The target was a DUF1214 domain-containing protein from the Terrabacteria group.

Target sequence: MSGGTETVNGWSQTVHVFDYNLDFFGPGTIDDPAWKIEDPRVRVGDRAVAAKAGLWGNHGYEAAYKMTFVDGDGAQLTGDHDYELTLSPPPPVDAFWSITMYDLPNFFMVANEIDRYSIGDRTPGIVSDADGGITIRLSRTQPGDAESAANWLPTPPGPFRPILRMYMPAAAALDGSYAPPPITRLARD

Starting minibinder sequence: SSPMERVKDKAADLFLLILGTLDVLGEFSMRLSGKNLAWVNRKFAKQKAYFRELFAILKSNDSDEVKEAKLDELHAIVKAEYAKIHAYLQSV

Folding the sequences together gives this model.
Amino acid sequence: MSGGTETVNGWSQTVHVFDYNLDFFGPGTIDDPAWKIEDPRVRVGDRAVAAKAGLWGNHGYEAAYKMTFVDGDGAQLTGDHDYELTLSPPPPVDAFWSITMYDLPNFFMVANEIDRYSIGDRTPGIVSDADGGITIRLSRTQPGDAESAANWLPTPPGPFRPILRMYMPAAAALDGSYAPPPITRLARD
Amino acid sequence: SSPMERVKDKAADLFLLILGTLDVLGEFSMRLSGKNLAWVNRKFAKQKAYFRELFAILKSNDSDEVKEAKLDELHAIVKAEYAKIHAYLQSV
């Protein structure tokens, strides 16, 4: 992690969690010592997931994670408000990307009426912009217009922390030159 | 969309559900001990079995239509399992 608390547009500068060696997504292990976090106290969250998953298989695919607790104005993300995230151009990946919704403080995925825990470039039914970008609606309730509803990622009623995952990330995702745009709070319903 | 495209999309969606479930289990494994940690570790084992089944479906010689049906069935099982995990962990 660069600088611990450093963020760009609200998003963490976390380089990656751990490689997953999953046949479906092809080989892509990055053998870079900078990605090997040896201090247990630094890797607490990432280590728990990777250690449990990795103990049971031959898994190693490159992934980069970024997460945010705040909107573009630095305010806590909460289901009391509606937000948009416009990923244009799309995150730089060779495989795929996703945004997964987690509540706070318990870090649960959020059960919702459309059974959508994540949205990404492989989500059935998403609507892309002309340049291949995607505008995601983060809201507690379904957006009224068809395009936003197709790209809806439901939030919990309270605080939340989405995680962007980039699978087989390109160099720009790894070297810090790519930063996701800020999550923008919408002014009205 | 073609059956092949639907298989790829459904496989990615299911993979993300299993991975998201592992993230939840991982978070609680750092907080829990004793019987609750043992419970979480058993659920890790079940999630690994779901990954194995997902990839077995994808590697099989089944038609894309059959793969799609199997992915739908597995997705329902995995979703129900997450609901049980969520309910248990919310109670601890």

All structures and binding outcomes here were predicted by computation, and none has been measured.

In the first trial, V24A, the predicted bond with the target was weaker than in the starting design. The binder's Val24, on helix 1, had rested against the target's Phe108, and alanine was probably too short to fill that space. The variant gave no reliable pose, and the starting design remained the template, the best design so far.

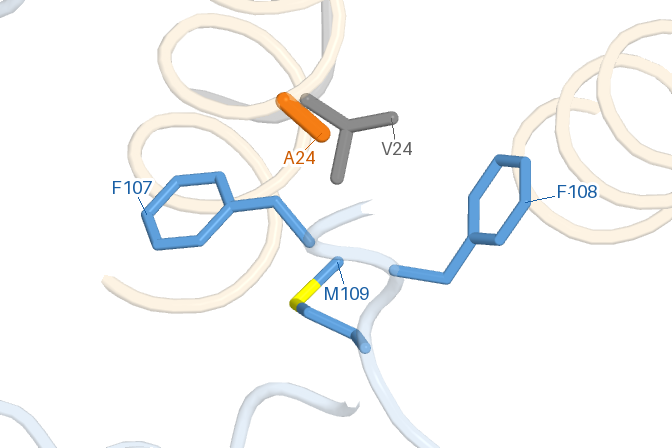
V24A laid onto the template's pose near target Phe108, with the old side chain gray, the new one orange and target residues blue. In every panel, a dashed line is a polar contact in that particular model; the discussion ignores those that don't recur across predictions.

After L19D, the modelled interface was more stable. On helix 1, Leu19 had touched the target's Tyr20, Arg165 and Tyr167. Aspartate formed a salt bridge with Arg165 and a hydrogen bond to Tyr167, suggesting that this patch preferred a charged partner. The binder shifted and lost contacts with target Pro124 and Asp115, but L19D joined the template.

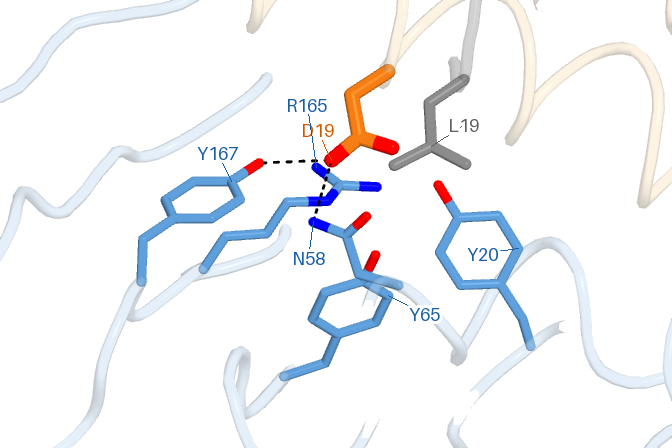
L19D beside target Tyr20, Arg165 and Tyr167.

For G20L, affinity was expected to decrease sharply. Gly20, on helix 1, had only grazed the target's Tyr102 and Met109, and the leucine variant could not be placed with confidence. The helix probably passed too close to the target here to admit a bulky side chain.

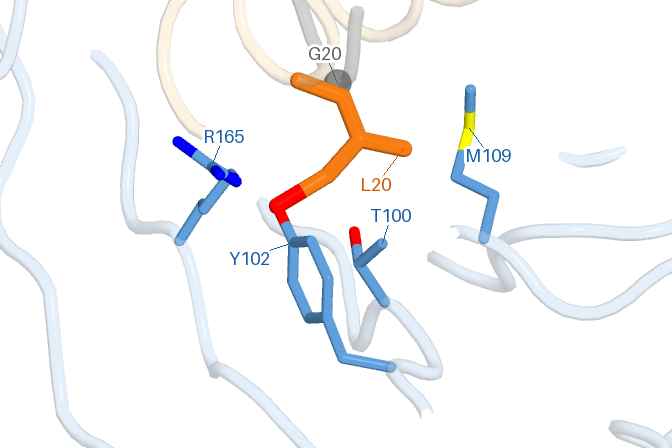
G20L near target Tyr102 and Met109.

My read on Y82R, from the prediction, was a large loss in affinity. Tyr82, on the binder's helix 3, had lain against the target's Met109 and hydrogen-bonded to its backbone. Arginine yielded no dependable pose; presumably a flexible, charged chain could not replace both ring and hydroxyl.

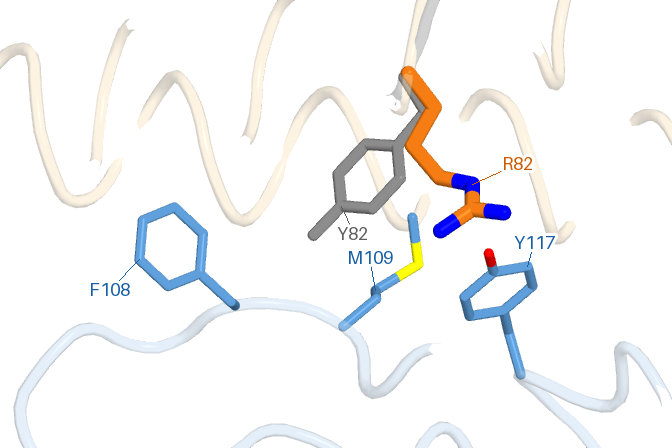
Y82R laid onto the template's pose, with target Phe108, Met109 and Tyr117.

The binder carrying D9Y roughly matched the template in predicted binding. On helix 1, Asp9 had formed a salt bridge with the target's Arg122, whereas tyrosine leaned on Arg122 and nearby Pro124. The trade seemed even, and aspartate stayed.

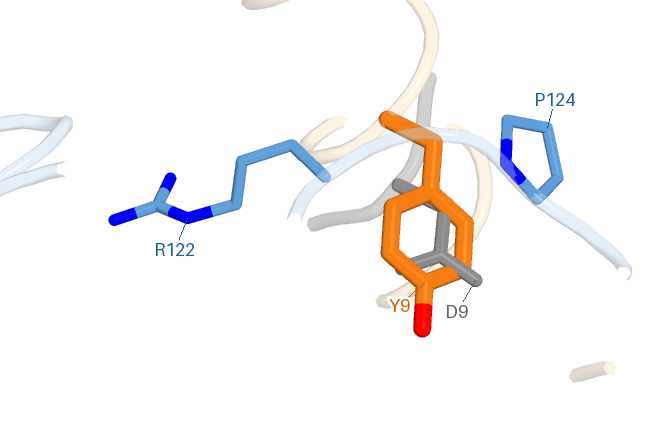
D9Y beside target Arg122 and Pro124.

With F28W, computed affinity rose substantially. Phe28, on helix 1, had contacted the target's Asn106 and Phe108. Tryptophan preserved those contacts and added a hydrogen bond to the Asn106 backbone, using a ring NH that phenylalanine lacks. As the pose adjusted, binder Ala12 reached target Phe96, and binder Arg31 hydrogen-bonded to target Asn106 and the Pro105 backbone, which may also have helped. This change was carried forward.

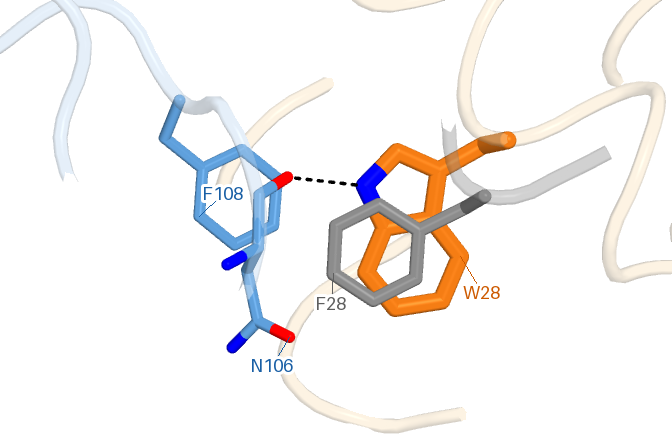
F28W beside target Asn106 and Phe108.

In the L16D variant, the predicted bond was stronger than in the template. Leu16, on helix 1, had sat against the target's strand residues Phe96, Ser98, Ser118 and Tyr167. Aspartate accepted hydrogen bonds from the serines and the tyrosine, so it probably suited this hydroxyl-rich surface better than a hydrocarbon did. The template now carried L16D/L19D/F28W.

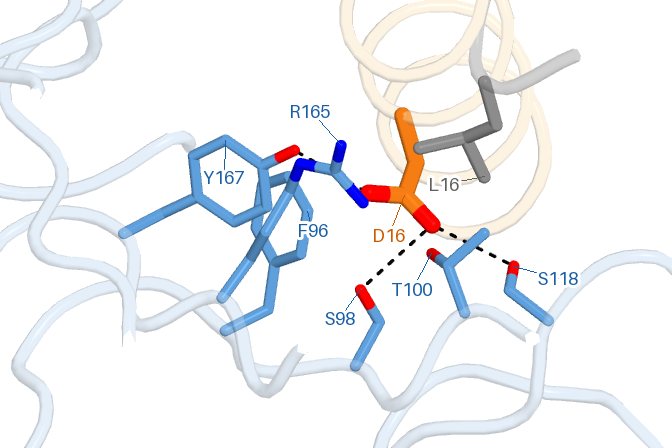
L16D among target Phe96, Ser98, Ser118 and Tyr167.

After F15N, the modelled interface was about as stable as before. The ring of Phe15, on helix 1, had touched the target's Tyr20 and Tyr167; asparagine met target Phe96 and Tyr167 and hydrogen-bonded to Tyr61. That gain may have been cancelled as binder Asp19 lost its salt bridge to target Arg165 and a hydrogen bond to Tyr65. Phenylalanine stayed.

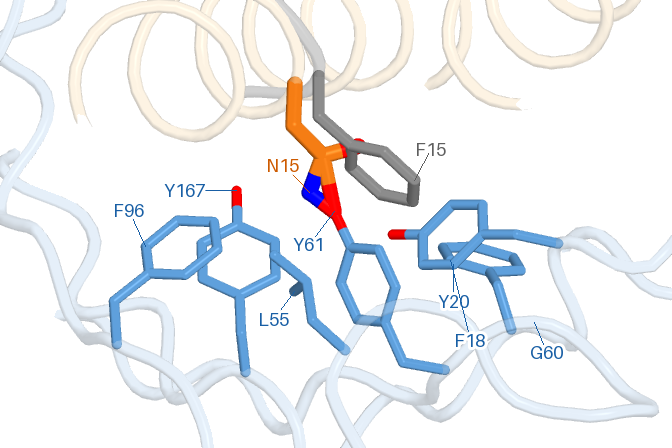
F15N among target Tyr20, Tyr61, Phe96 and Tyr167.

For L22H, affinity was expected to stay put. The binder's Leu22, on helix 1, had no consistent partner on the target. Histidine reached the target's Phe18, but that apparently added little, and the change was set aside.

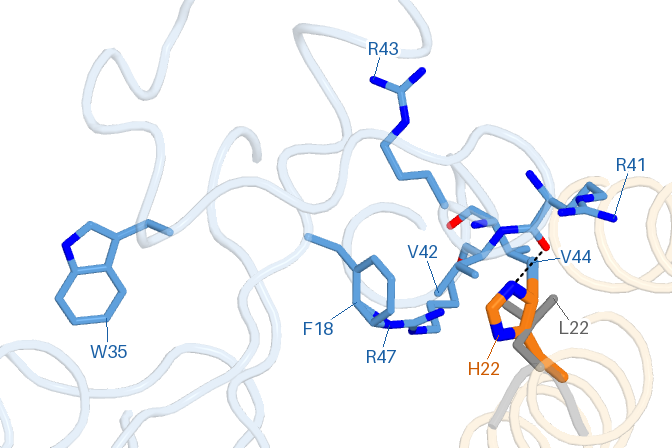
L22H near target Phe18 and Trp35.

I read the prediction for L58Y as no real difference. On helix 2, Leu58 had touched the target's Ala53, and tyrosine touched the target's Leu55 instead. Exchanging one nonpolar neighbour for another seemed to offer nothing, so the template stood.

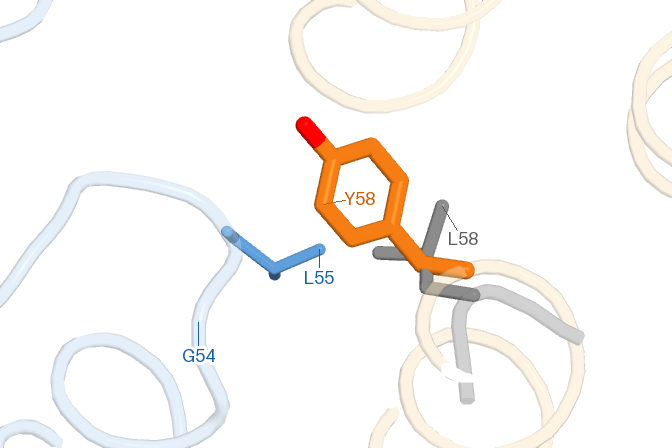
L58Y near target Gly54 and Leu55, with the old binder laid onto the new pose.

The binder carrying R31K was predicted to bind about as well as the template. Arg31, on helix 1, had hydrogen-bonded to the target's Asn106 and Pro105 backbone while lying against Phe107. Lysine only brushed that loop, suggesting that those contacts mattered less than they appeared to. Arginine was retained.

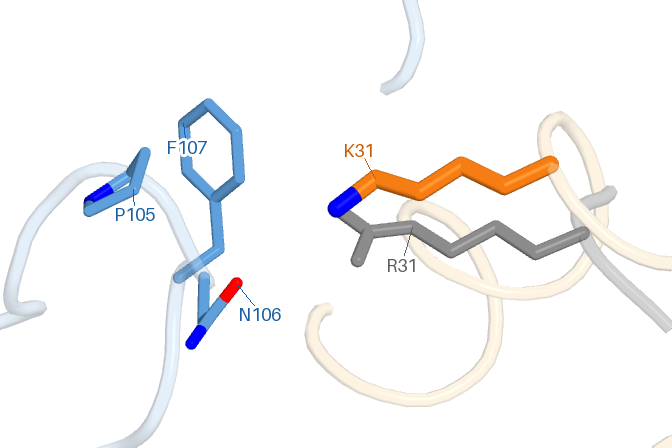
R31K beside target Pro105, Asn106 and Phe107.

With D23Q, computed affinity stayed about where it was. Asp23, on helix 1, had made a hydrogen bond to the target's Tyr102 and a salt bridge with Arg165. Glutamine kept only the packing against Tyr102. The contacts did not explain why this cost so little, and the change was not adopted.

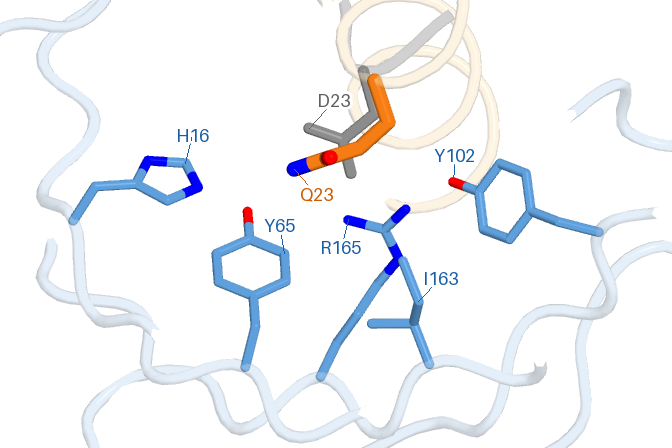
D23Q beside target Tyr102 and Arg165.

In the R31M variant, the predicted bond was about as strong as in the template. Methionine gave up arginine's hydrogen bonds to the target's Pro105 and Asn106 and found no lasting contact. As with lysine, binder Arg31 looked dispensable, though it remained in place.

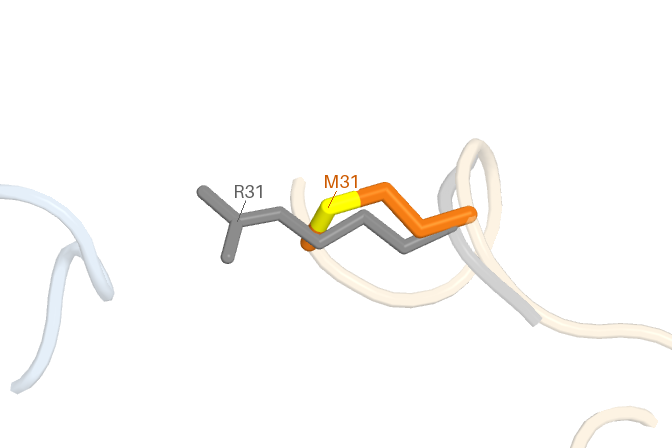
R31M with the old binder laid onto the new pose and no target residue close enough to draw.

After F15E, the modelled interface was far less stable. Glutamate left the ring's partners, target Tyr20 and Tyr167, for Phe96 and a salt bridge with Lys52. In the shifted pose, binder Leu17 and Tyr82 both lost touch with target Tyr117. Since neutral asparagine had been tolerated, the likely trouble was another negative charge near the binder's Asp16 and Asp19.

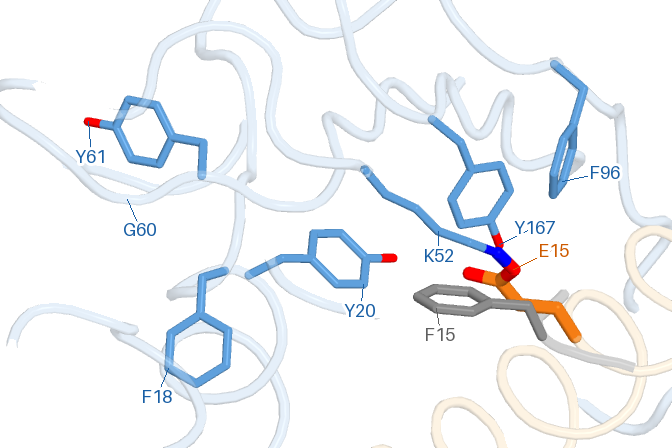
F15E among target Tyr20, Lys52, Phe96 and Tyr167.

For K8M, affinity was expected to hold steady. Lys8, on helix 1, had lain alongside the target's Arg122, which methionine scarcely reached. Relief from pairing like charges may have balanced the lost contact. The template kept lysine.

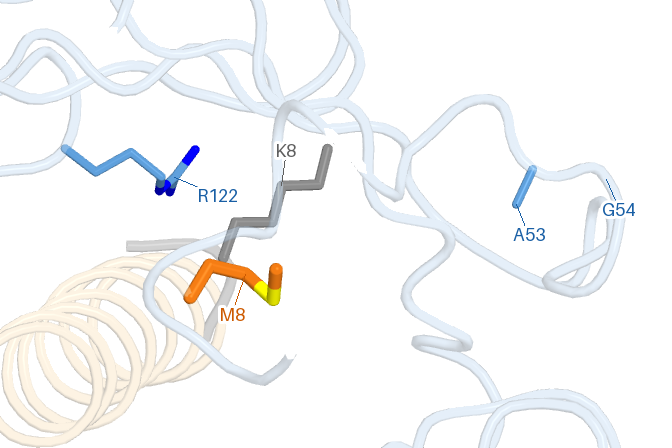
K8M near target Ala53, Gly54 and Arg122.

My read on H86W was that predicted affinity hardly moved. His86, on helix 3, had rested on the target's Phe108, and tryptophan did the same. The larger ring found no new partner, and histidine stayed.

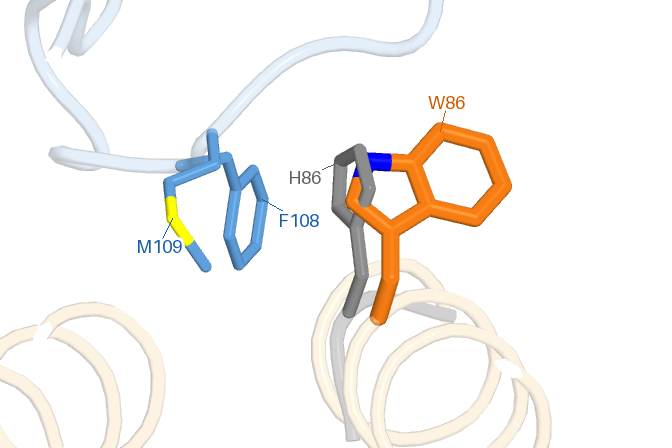
H86W beside target Phe108 and Met109.

The binder carrying F51K outperformed the template in predicted binding. Phe51, on helix 2, had touched the target's Leu22, whereas lysine made no persistent contact. The binder settled differently: its Glu5 backbone hydrogen-bonded to target Arg122, its Asp9 met target Pro124, and its Asp16 pressed against target Ser118. Meanwhile, its Asp19 lost the bonds to target Tyr65 and Arg165. The benefit may have come from this repositioning, though the contacts left the cause unclear. The change was kept.

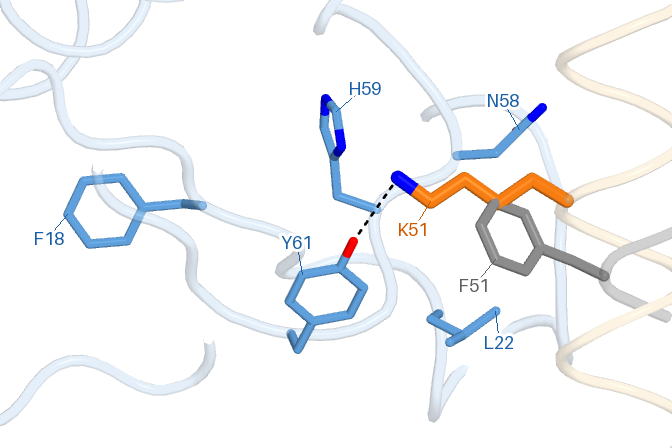
F51K near target Phe18, Leu22 and Tyr61.

The best design overall carried L16D/L19D/F28W/F51K and ranked far above the start, with a confidently predicted interface.

Final sequence: SSPMERVKDKAADLFDLIDGTLDVLGEWSMRLSGKNLAWVNRKFAKQKAYKRELFAILKSNDSDEVKEAKLDELHAIVKAEYAKIHAYLQSV

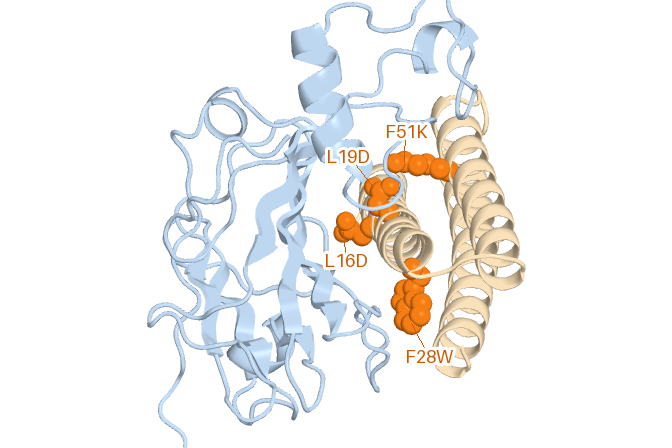
The final complex, with the target pale blue, the binder pale orange and side chains that differ from the start as orange spheres.

For this target, the predictions favored a binder whose helix 1 carried most of the interface. Facing the target's strands, they preferred aspartate to leucine at binder positions 16 and 19, within reach of target Ser98, Ser118, Arg165 and Tyr167. Facing the target's loop from Asn106 to Met109, they favored valine at binder position 24, along with aromatic side chains that could also hydrogen-bond to the backbone: tryptophan at 28 and, from helix 3, tyrosine at 82. Glycine suited the close approach at position 20, and lysine did better than phenylalanine at 51, perhaps indirectly.

Binder positions 8, 9, 22, 23, 31, 58 and 86 tolerated the replacements tried, and position 15 accepted either phenylalanine or asparagine. The changes to avoid, by these predictions, were adding bulk at 20, trimming the side chain at 24, placing a negative charge at 15 and trading the tyrosine at 82 for arginine.